# Mutational analysis of a minibinder against a phytanoyl-CoA dioxygenase family protein

The starting design is a 90-residue minibinder that lays two strands and a helix against its target, a phytanoyl-CoA dioxygenase family protein from Actinomycetota. All structures are computed, so every binding effect is a prediction rather than a measurement.

Target sequence: MPSVSIETTRAFCGATPTYGREGRLQIMVAVSDFTAENGGTLVIPGSHRWDDQRGPKQAEAAPTVMRAGAALIWTGSTYHGGGNNSSEAPRTGLTMAFDLACLRQEENQYLSIPREKLLDLSEEVQRLLGWGSGANLMGYVERGGQMIDAHVLLENGAVELPTAR

Starting design: MLTIQFFRAKLDEDGDVELELLAEVEVAVDAFSPSASSDSEEDREEELELRQIAYELSKEILEFLEDGELLMQIFVFQVGPDGSIDIRSI

The binder's first strand forms backbone hydrogen bonds with target Gly69, Ala71 and Ile73, and its third strand pairs along target Arg91 to Asp99. The helix covers a hydrophobic surface that includes target Ile27, Leu94, Met96 and Phe98.

Each variant is made from, and compared with, the working design, meaning the best so far. Residues belong to the binder unless marked as the target's.

## 1. Phe7→Tyr, Ala9→Leu and Ile53→Val

First-strand Phe7 rests on target Ala70, while Ala9 and helical Ile53 make little contact. Here the mutations keep predicted binding about steady, and the starting design stays. Leu9 reaches target Pro45 and Thr64, but Val17 and Leu19 respectively lose those contacts, suggesting that packing is merely redistributed.

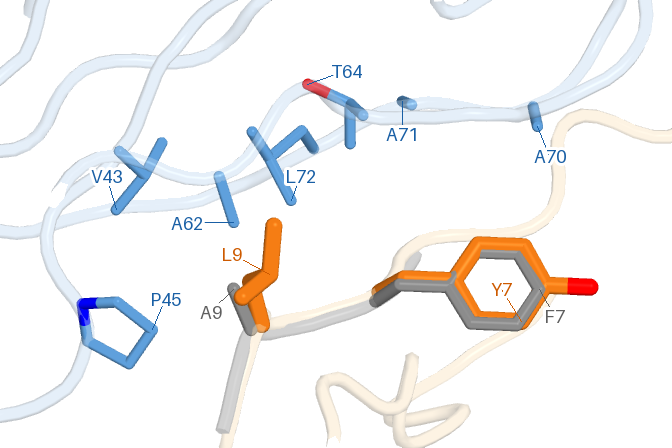
Phe7→Tyr and Ala9→Leu, with old side chains gray, new ones orange, and target residues including Pro45, Thr64 and Ala70 blue. These views use one predicted model apiece and draw its polar contacts as dashes; the text goes by what most predictions agree on, which may be fewer bonds.

## 2. Ile61→Tyr and Glu69→Trp

Helical Ile61 lies against target Ile27 and Phe98, and loop residue Glu69 shares a backbone hydrogen bond with target Ala101. If both mutations are made, binding is likely to be poorer. Trp69 finds new partners, but Tyr61 leaves target Phe98 and Leu71 loses its backbone pairing with target Asp99. The larger residues may displace the start of the third strand.

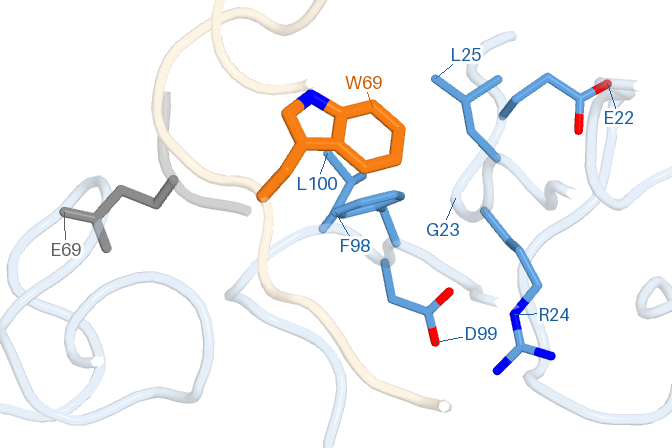
Glu69→Trp with target Arg24, Phe98, Asp99 and Leu100.

## 3. Leu71→Gly, Val76→Tyr and Pro81→Ala

In the third strand, Leu71 contacts target Ala101 and Gln105, and Val76 is peripheral; Pro81, in the following loop, sits on target Glu88 to Pro90. The predicted effect on binding is negative. Gly71 keeps only its backbone pairing and Ala81 loses target Pro90, so reduced packing at either site could be responsible.

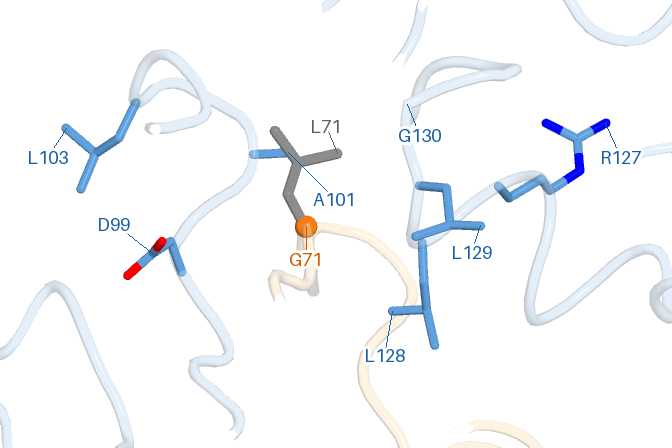
Leu71→Gly with target Asp99, Ala101 and Gly130.

## 4. Val17→Leu and Arg51→Gly

Second-strand Val17 touches target Pro45 and Ala62, while helical Arg51 lies near the similarly charged target Lys117. The variant is predicted to bind about as strongly as the working design and is not retained. Gly51 removes the charge apposition and Leu17 loses target Pro45; these effects may cancel, or both may be small.

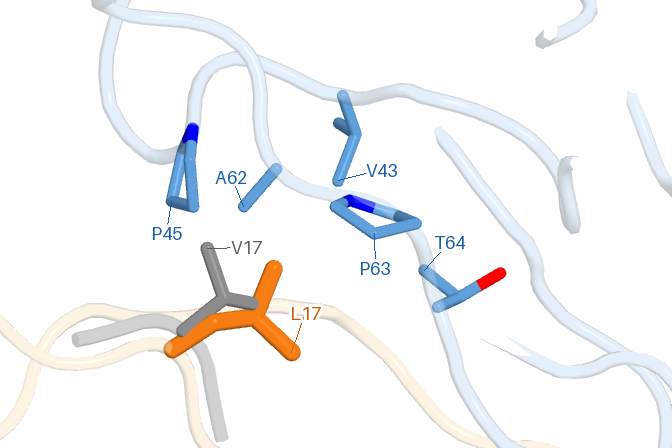
Val17→Leu with target Pro45 and Ala62.

## 5. Ala54→Ile, Gln73→Tyr and Val76→Gln

Helical Ala54 faces target Leu94 and Met96. Third-strand Gln73 hydrogen-bonds to target Asp99 and Glu107, whereas Val76 hardly engages. Per the model, the mutations probably lower affinity greatly. No reliable bound arrangement emerges, so crowding at position 54 or 73 remains a conjecture.

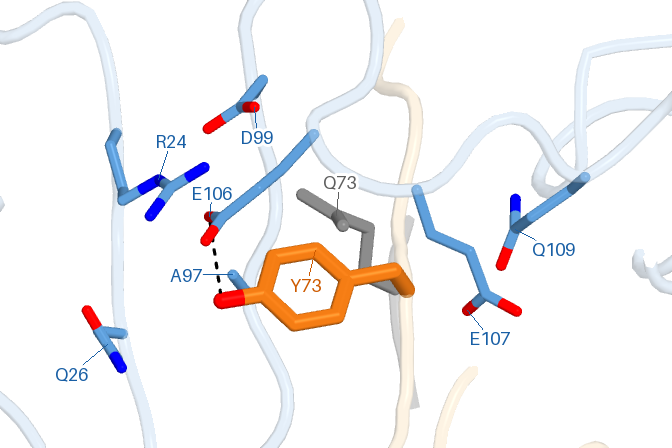
Gln73→Tyr with target Asp99, Glu106 and Glu107.

## 6. Phe77→Leu and Ser89→Gln

Phe77 pairs through its backbone with target Gly93, and fourth-strand Ser89 hydrogen-bonds to target Glu107. Here the mutations leave modelled binding roughly level and are not carried forward. Leu77 preserves the pairing, suggesting that the ring is dispensable, and Gln89 trades the old hydrogen bond for one to target Ser112.

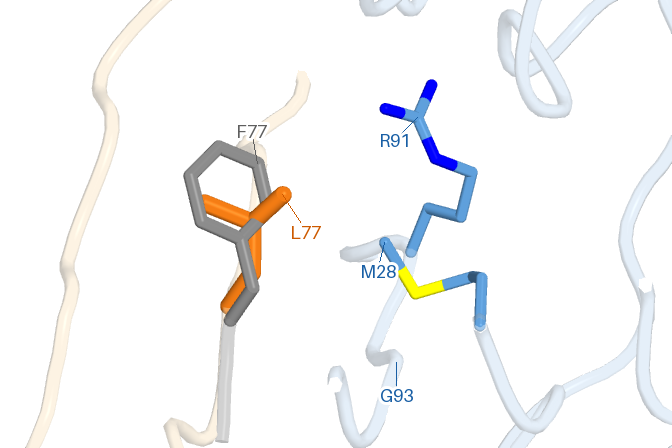
Phe77→Leu with target Met28, Arg91 and Gly93.

## 7. Glu47→Asp and Ala54→Phe

On the helix, Glu47 forms a salt bridge with target Lys117, and Ala54 meets target Leu94 and Met96. With these mutations, binding is expected to be poorer. The shorter Asp47 loses the bridge, Phe54 retains only target Met96, and Leu50 leaves target Val31. A bulky ring may shift the helix, although the two mutations are not separated.

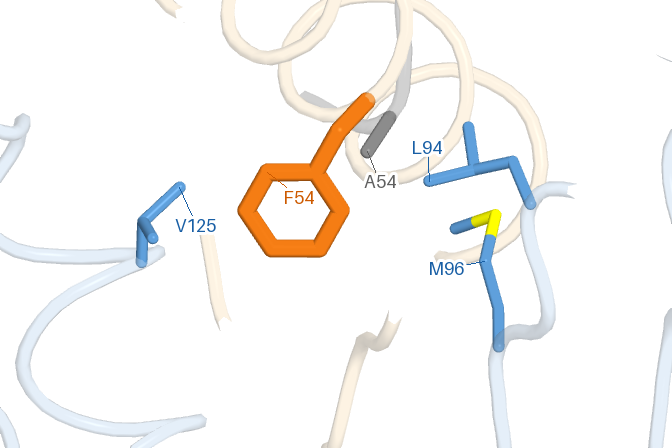
Ala54→Phe with target Leu94, Met96 and Val125.

## 8. Leu19→Phe and Pro81→Glu

Second-strand Leu19 touches target Thr64, and Pro81 spans target Glu88 to Pro90. The computed effect on binding is negative. Although Phe19 adds target Leu72, Glu81 loses target Pro90 and places an acid beside target Glu88, which may outweigh that gain.

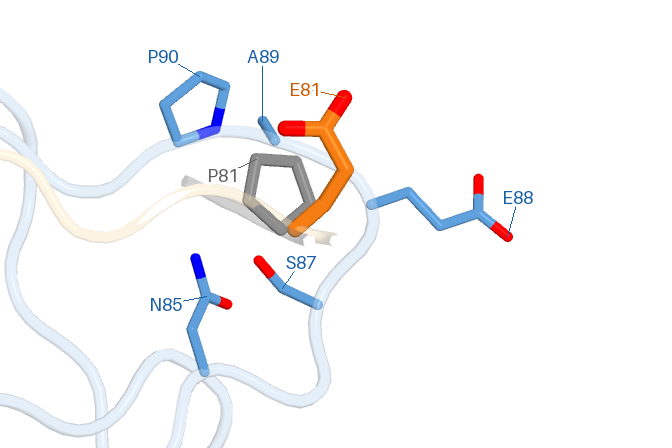
Pro81→Glu with target Glu88, Ala89 and Pro90.

## 9. Arg51→Met and Pro81→Tyr

Arg51 neighbours target Lys117, and Pro81 rests on the target loop containing Pro90. The variant is predicted to bind less strongly than the working design. Met51 contacts the lysine without repulsion, but Tyr81 loses target Pro90, as alanine and glutamate do. The recurrence suggests that proline's compact, rigid ring suits this loop, though no variant isolates it.

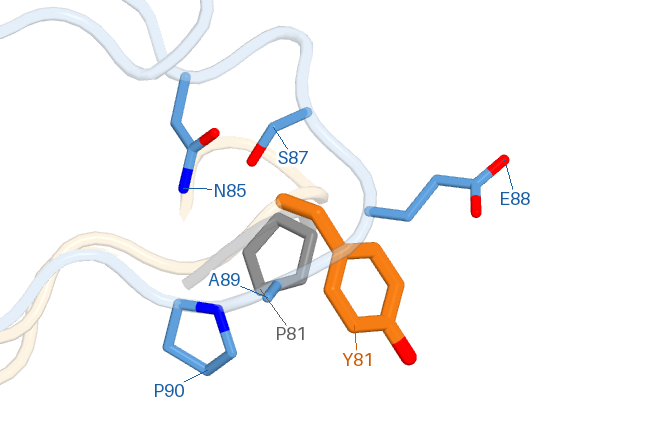
Pro81→Tyr with target Glu88, Ala89 and Pro90.

## 10. Pro34→Ile, Glu47→Gln and Phe77→Thr

Loop residue Pro34 touches target Val31, Glu47 bridges to target Lys117, and Phe77 pairs with target Gly93. Per the model, affinity probably changes little, and the working design stands. Thr77 keeps the pairing and adds hydrogen bonds to target Arg91 and Gly93. The salt bridge disappears, so it is apparently either minor or compensated.

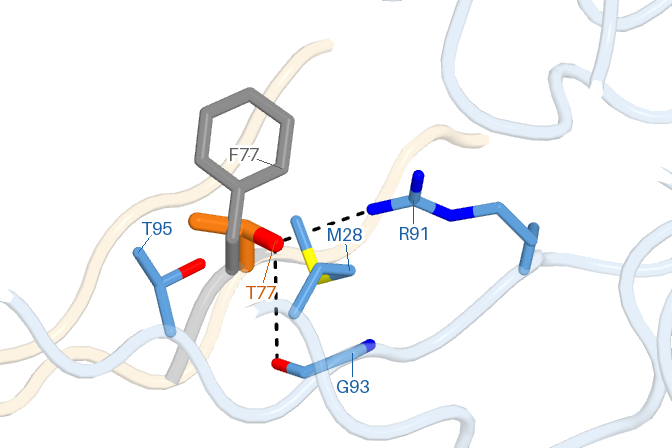
Phe77→Thr with target Arg91, Gly93 and Thr95.

## 11. Gln78→Leu and Ile90→Val

Third-strand Gln78 contacts target Pro90 and hydrogen-bonds to target Thr92; terminal Ile90 only grazes target Leu94. Here the mutations lower predicted binding. Leu78 keeps the packing but lacks the amide for the hydrogen bond, a plausible cause given that Val90 remains peripheral.

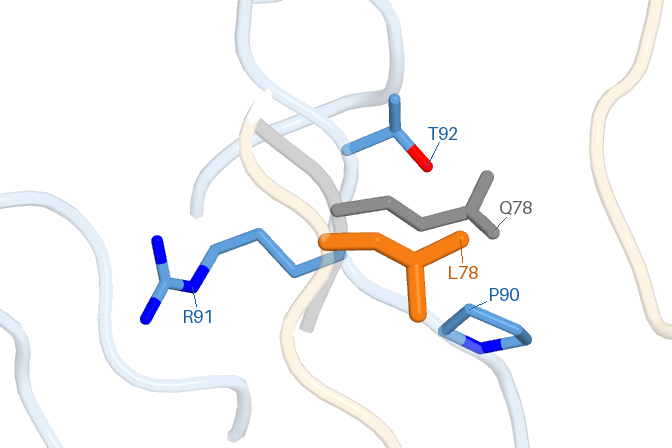
Gln78→Leu with target Pro90, Arg91 and Thr92.

## 12. Thr3→Asp, Leu19→Ile and Phe77→Leu

Thr3 brushes target Gly69, Leu19 meets target Thr64, and Phe77 pairs with target Gly93. If all three mutations are made, binding is likely to be far poorer. Ile19 adds target Met66, but Gln5 loses its backbone bond to target Gly69. Because Leu77 is tolerated in variant 6, Asp3 or Ile19 is the likelier cause, perhaps by unsettling the first strand.

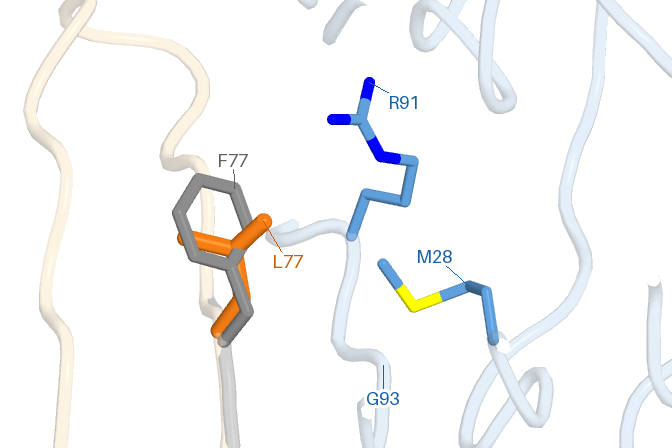
Phe77→Leu with target Met28, Arg91 and Gly93.

## 13. Phe7→Val and Leu70→Phe

Phe7 lies on target Ala70, and Leu70, which opens the third strand, on target Leu100. The predicted effect on binding is positive, and this variant becomes the working design. Val7 keeps its backbone pairing and contacts target Leu72, while Phe70 extends across target Phe98, Asp99 and Leu100. Ile61 gains target Met96, and Leu62 and Leu65 gain target Phe98. The ring may consolidate this hydrophobic cluster, although valine's preference for strands could also contribute.

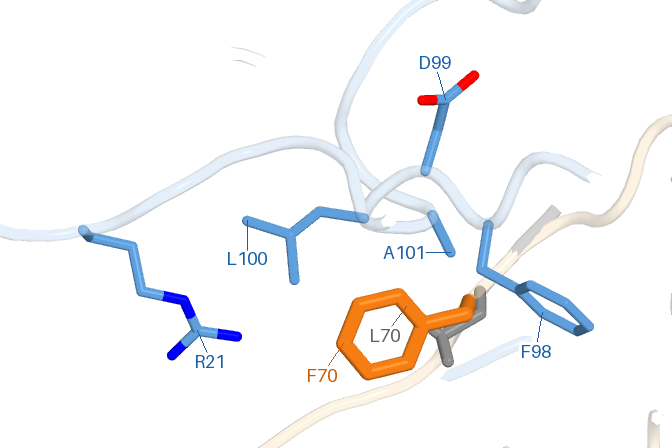
Leu70→Phe with target Phe98, Asp99 and Leu100.

## 14. Phe6→Met, Ala9→Arg and Arg51→Trp

Phe6 covers target Ala71 and Ile73, whereas Ala9 and, in the current working design, Arg51 make only glancing contact. The variant is predicted to bind far less strongly than the working design. It cannot be placed on the target with confidence, so no contacts explain the loss.

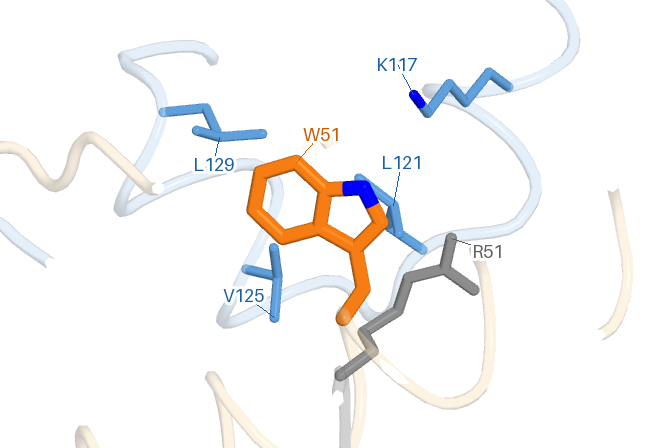
Arg51→Trp with target Lys117, Leu121 and Val125.

## 15. Leu19→Thr, Arg51→Val and Ile53→Leu

Leu19 now contacts target Thr64 and Met66, while Arg51 and Ile53 skim target Lys117 and Leu94, respectively. Per the model, affinity probably falls sharply. No dependable complex results; polarity at position 19 or a helix-disfavouring valine at position 51 is a possible cause.

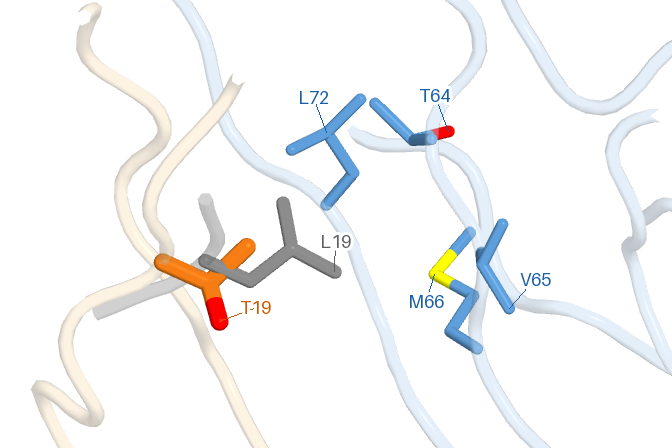
Leu19→Thr with target Thr64, Met66 and Leu72.

## 16. Ala9→Glu, Lys59→Pro and Gln73→Tyr

Ala9 and helical Lys59 scarcely reach the target, while Gln73 engages target Ala97, Glu106 and Glu107. Here the mutations greatly lower predicted binding. Glu9 hydrogen-bonds to target Thr64 and Tyr73 packs widely, but Glu47 loses its salt bridge and Ser89 its hydrogen bond. Proline may disrupt the helix, and Tyr73, shared with variant 5, is also suspect.

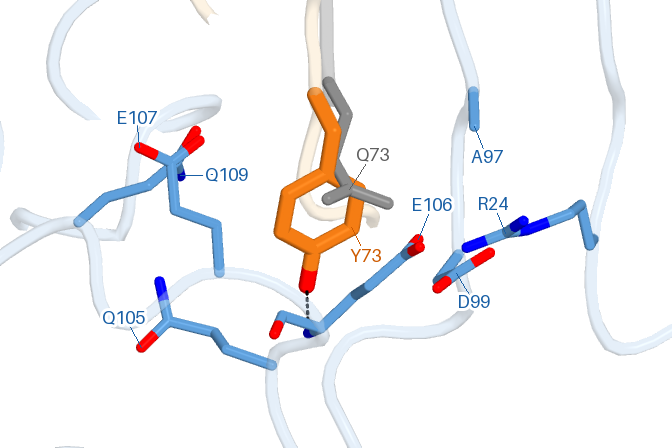
Gln73→Tyr with target Asp99, Gln105, Glu106 and Glu107.

## 17. Pro34→Gln, Phe70→Tyr and Leu71→Phe

Pro34 touches target Val31, Phe70 covers target Phe98 to Leu100, and Leu71 meets target Ala101 and Gln105. With these mutations, binding is expected to be better, and the variant becomes the working design. Tyr70 keeps the ring contacts and hydrogen-bonds to target Arg21, which also forms a salt bridge with Glu66. Phe71 adds target Gly130, while Gln34 has no persistent contact. The aromatic pair probably helps by extending packing and supplying a polar partner, though no mutation is tested alone.

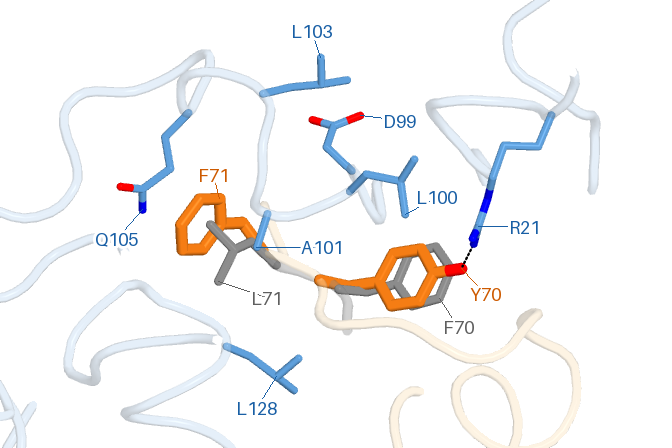
Phe70→Tyr and Leu71→Phe with target Arg21, Leu100, Ala101 and Gln105.

## The resulting design and the target's preferences

Variant 17 is the best design overall and is predicted to bind far better than the starting design, from which it differs by Phe7→Val, Pro34→Gln, Leu70→Tyr and Leu71→Phe.

Final design: MLTIQFVRAKLDEDGDVELELLAEVEVAVDAFSQSASSDSEEDREEELELRQIAYELSKEILEFLEDGEYFMQIFVFQVGPDGSIDIRSI

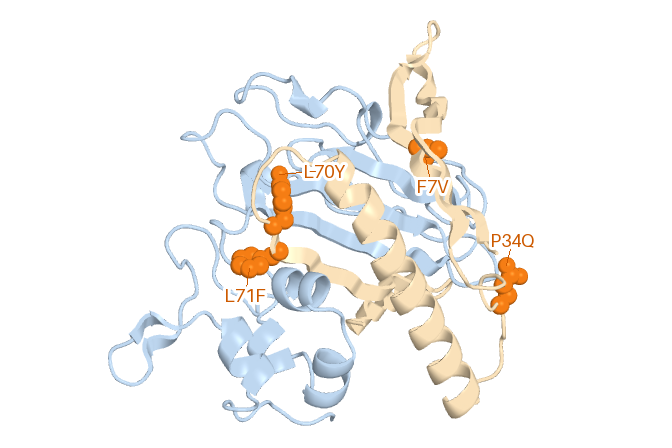
The final complex, with the target pale blue, the binder pale orange, and side chains that differ from the start as orange spheres.

The predictions favor intact backbone pairing along the first and third strands, with Leu57, Ile61, Leu62 and Leu65 forming a hydrophobic face over target Met96 and Phe98. Both improvements introduce aromatic residues at the start of the third strand, where the preferred combination is Tyr70 and Phe71, accompanied by Val7 in the first strand. Position 77 is more permissive, apparently because it acts mainly through its backbone.

Although the evidence comes from combined mutations, the predictions also favor keeping leucine at 19, a small residue at 54, hydrogen-bonding glutamines at 73 and 78, and proline at 81. They disfavor proline within the helix, large rings introduced together at 61 and 69, and any added side-chain contact that comes at the expense of strand pairing.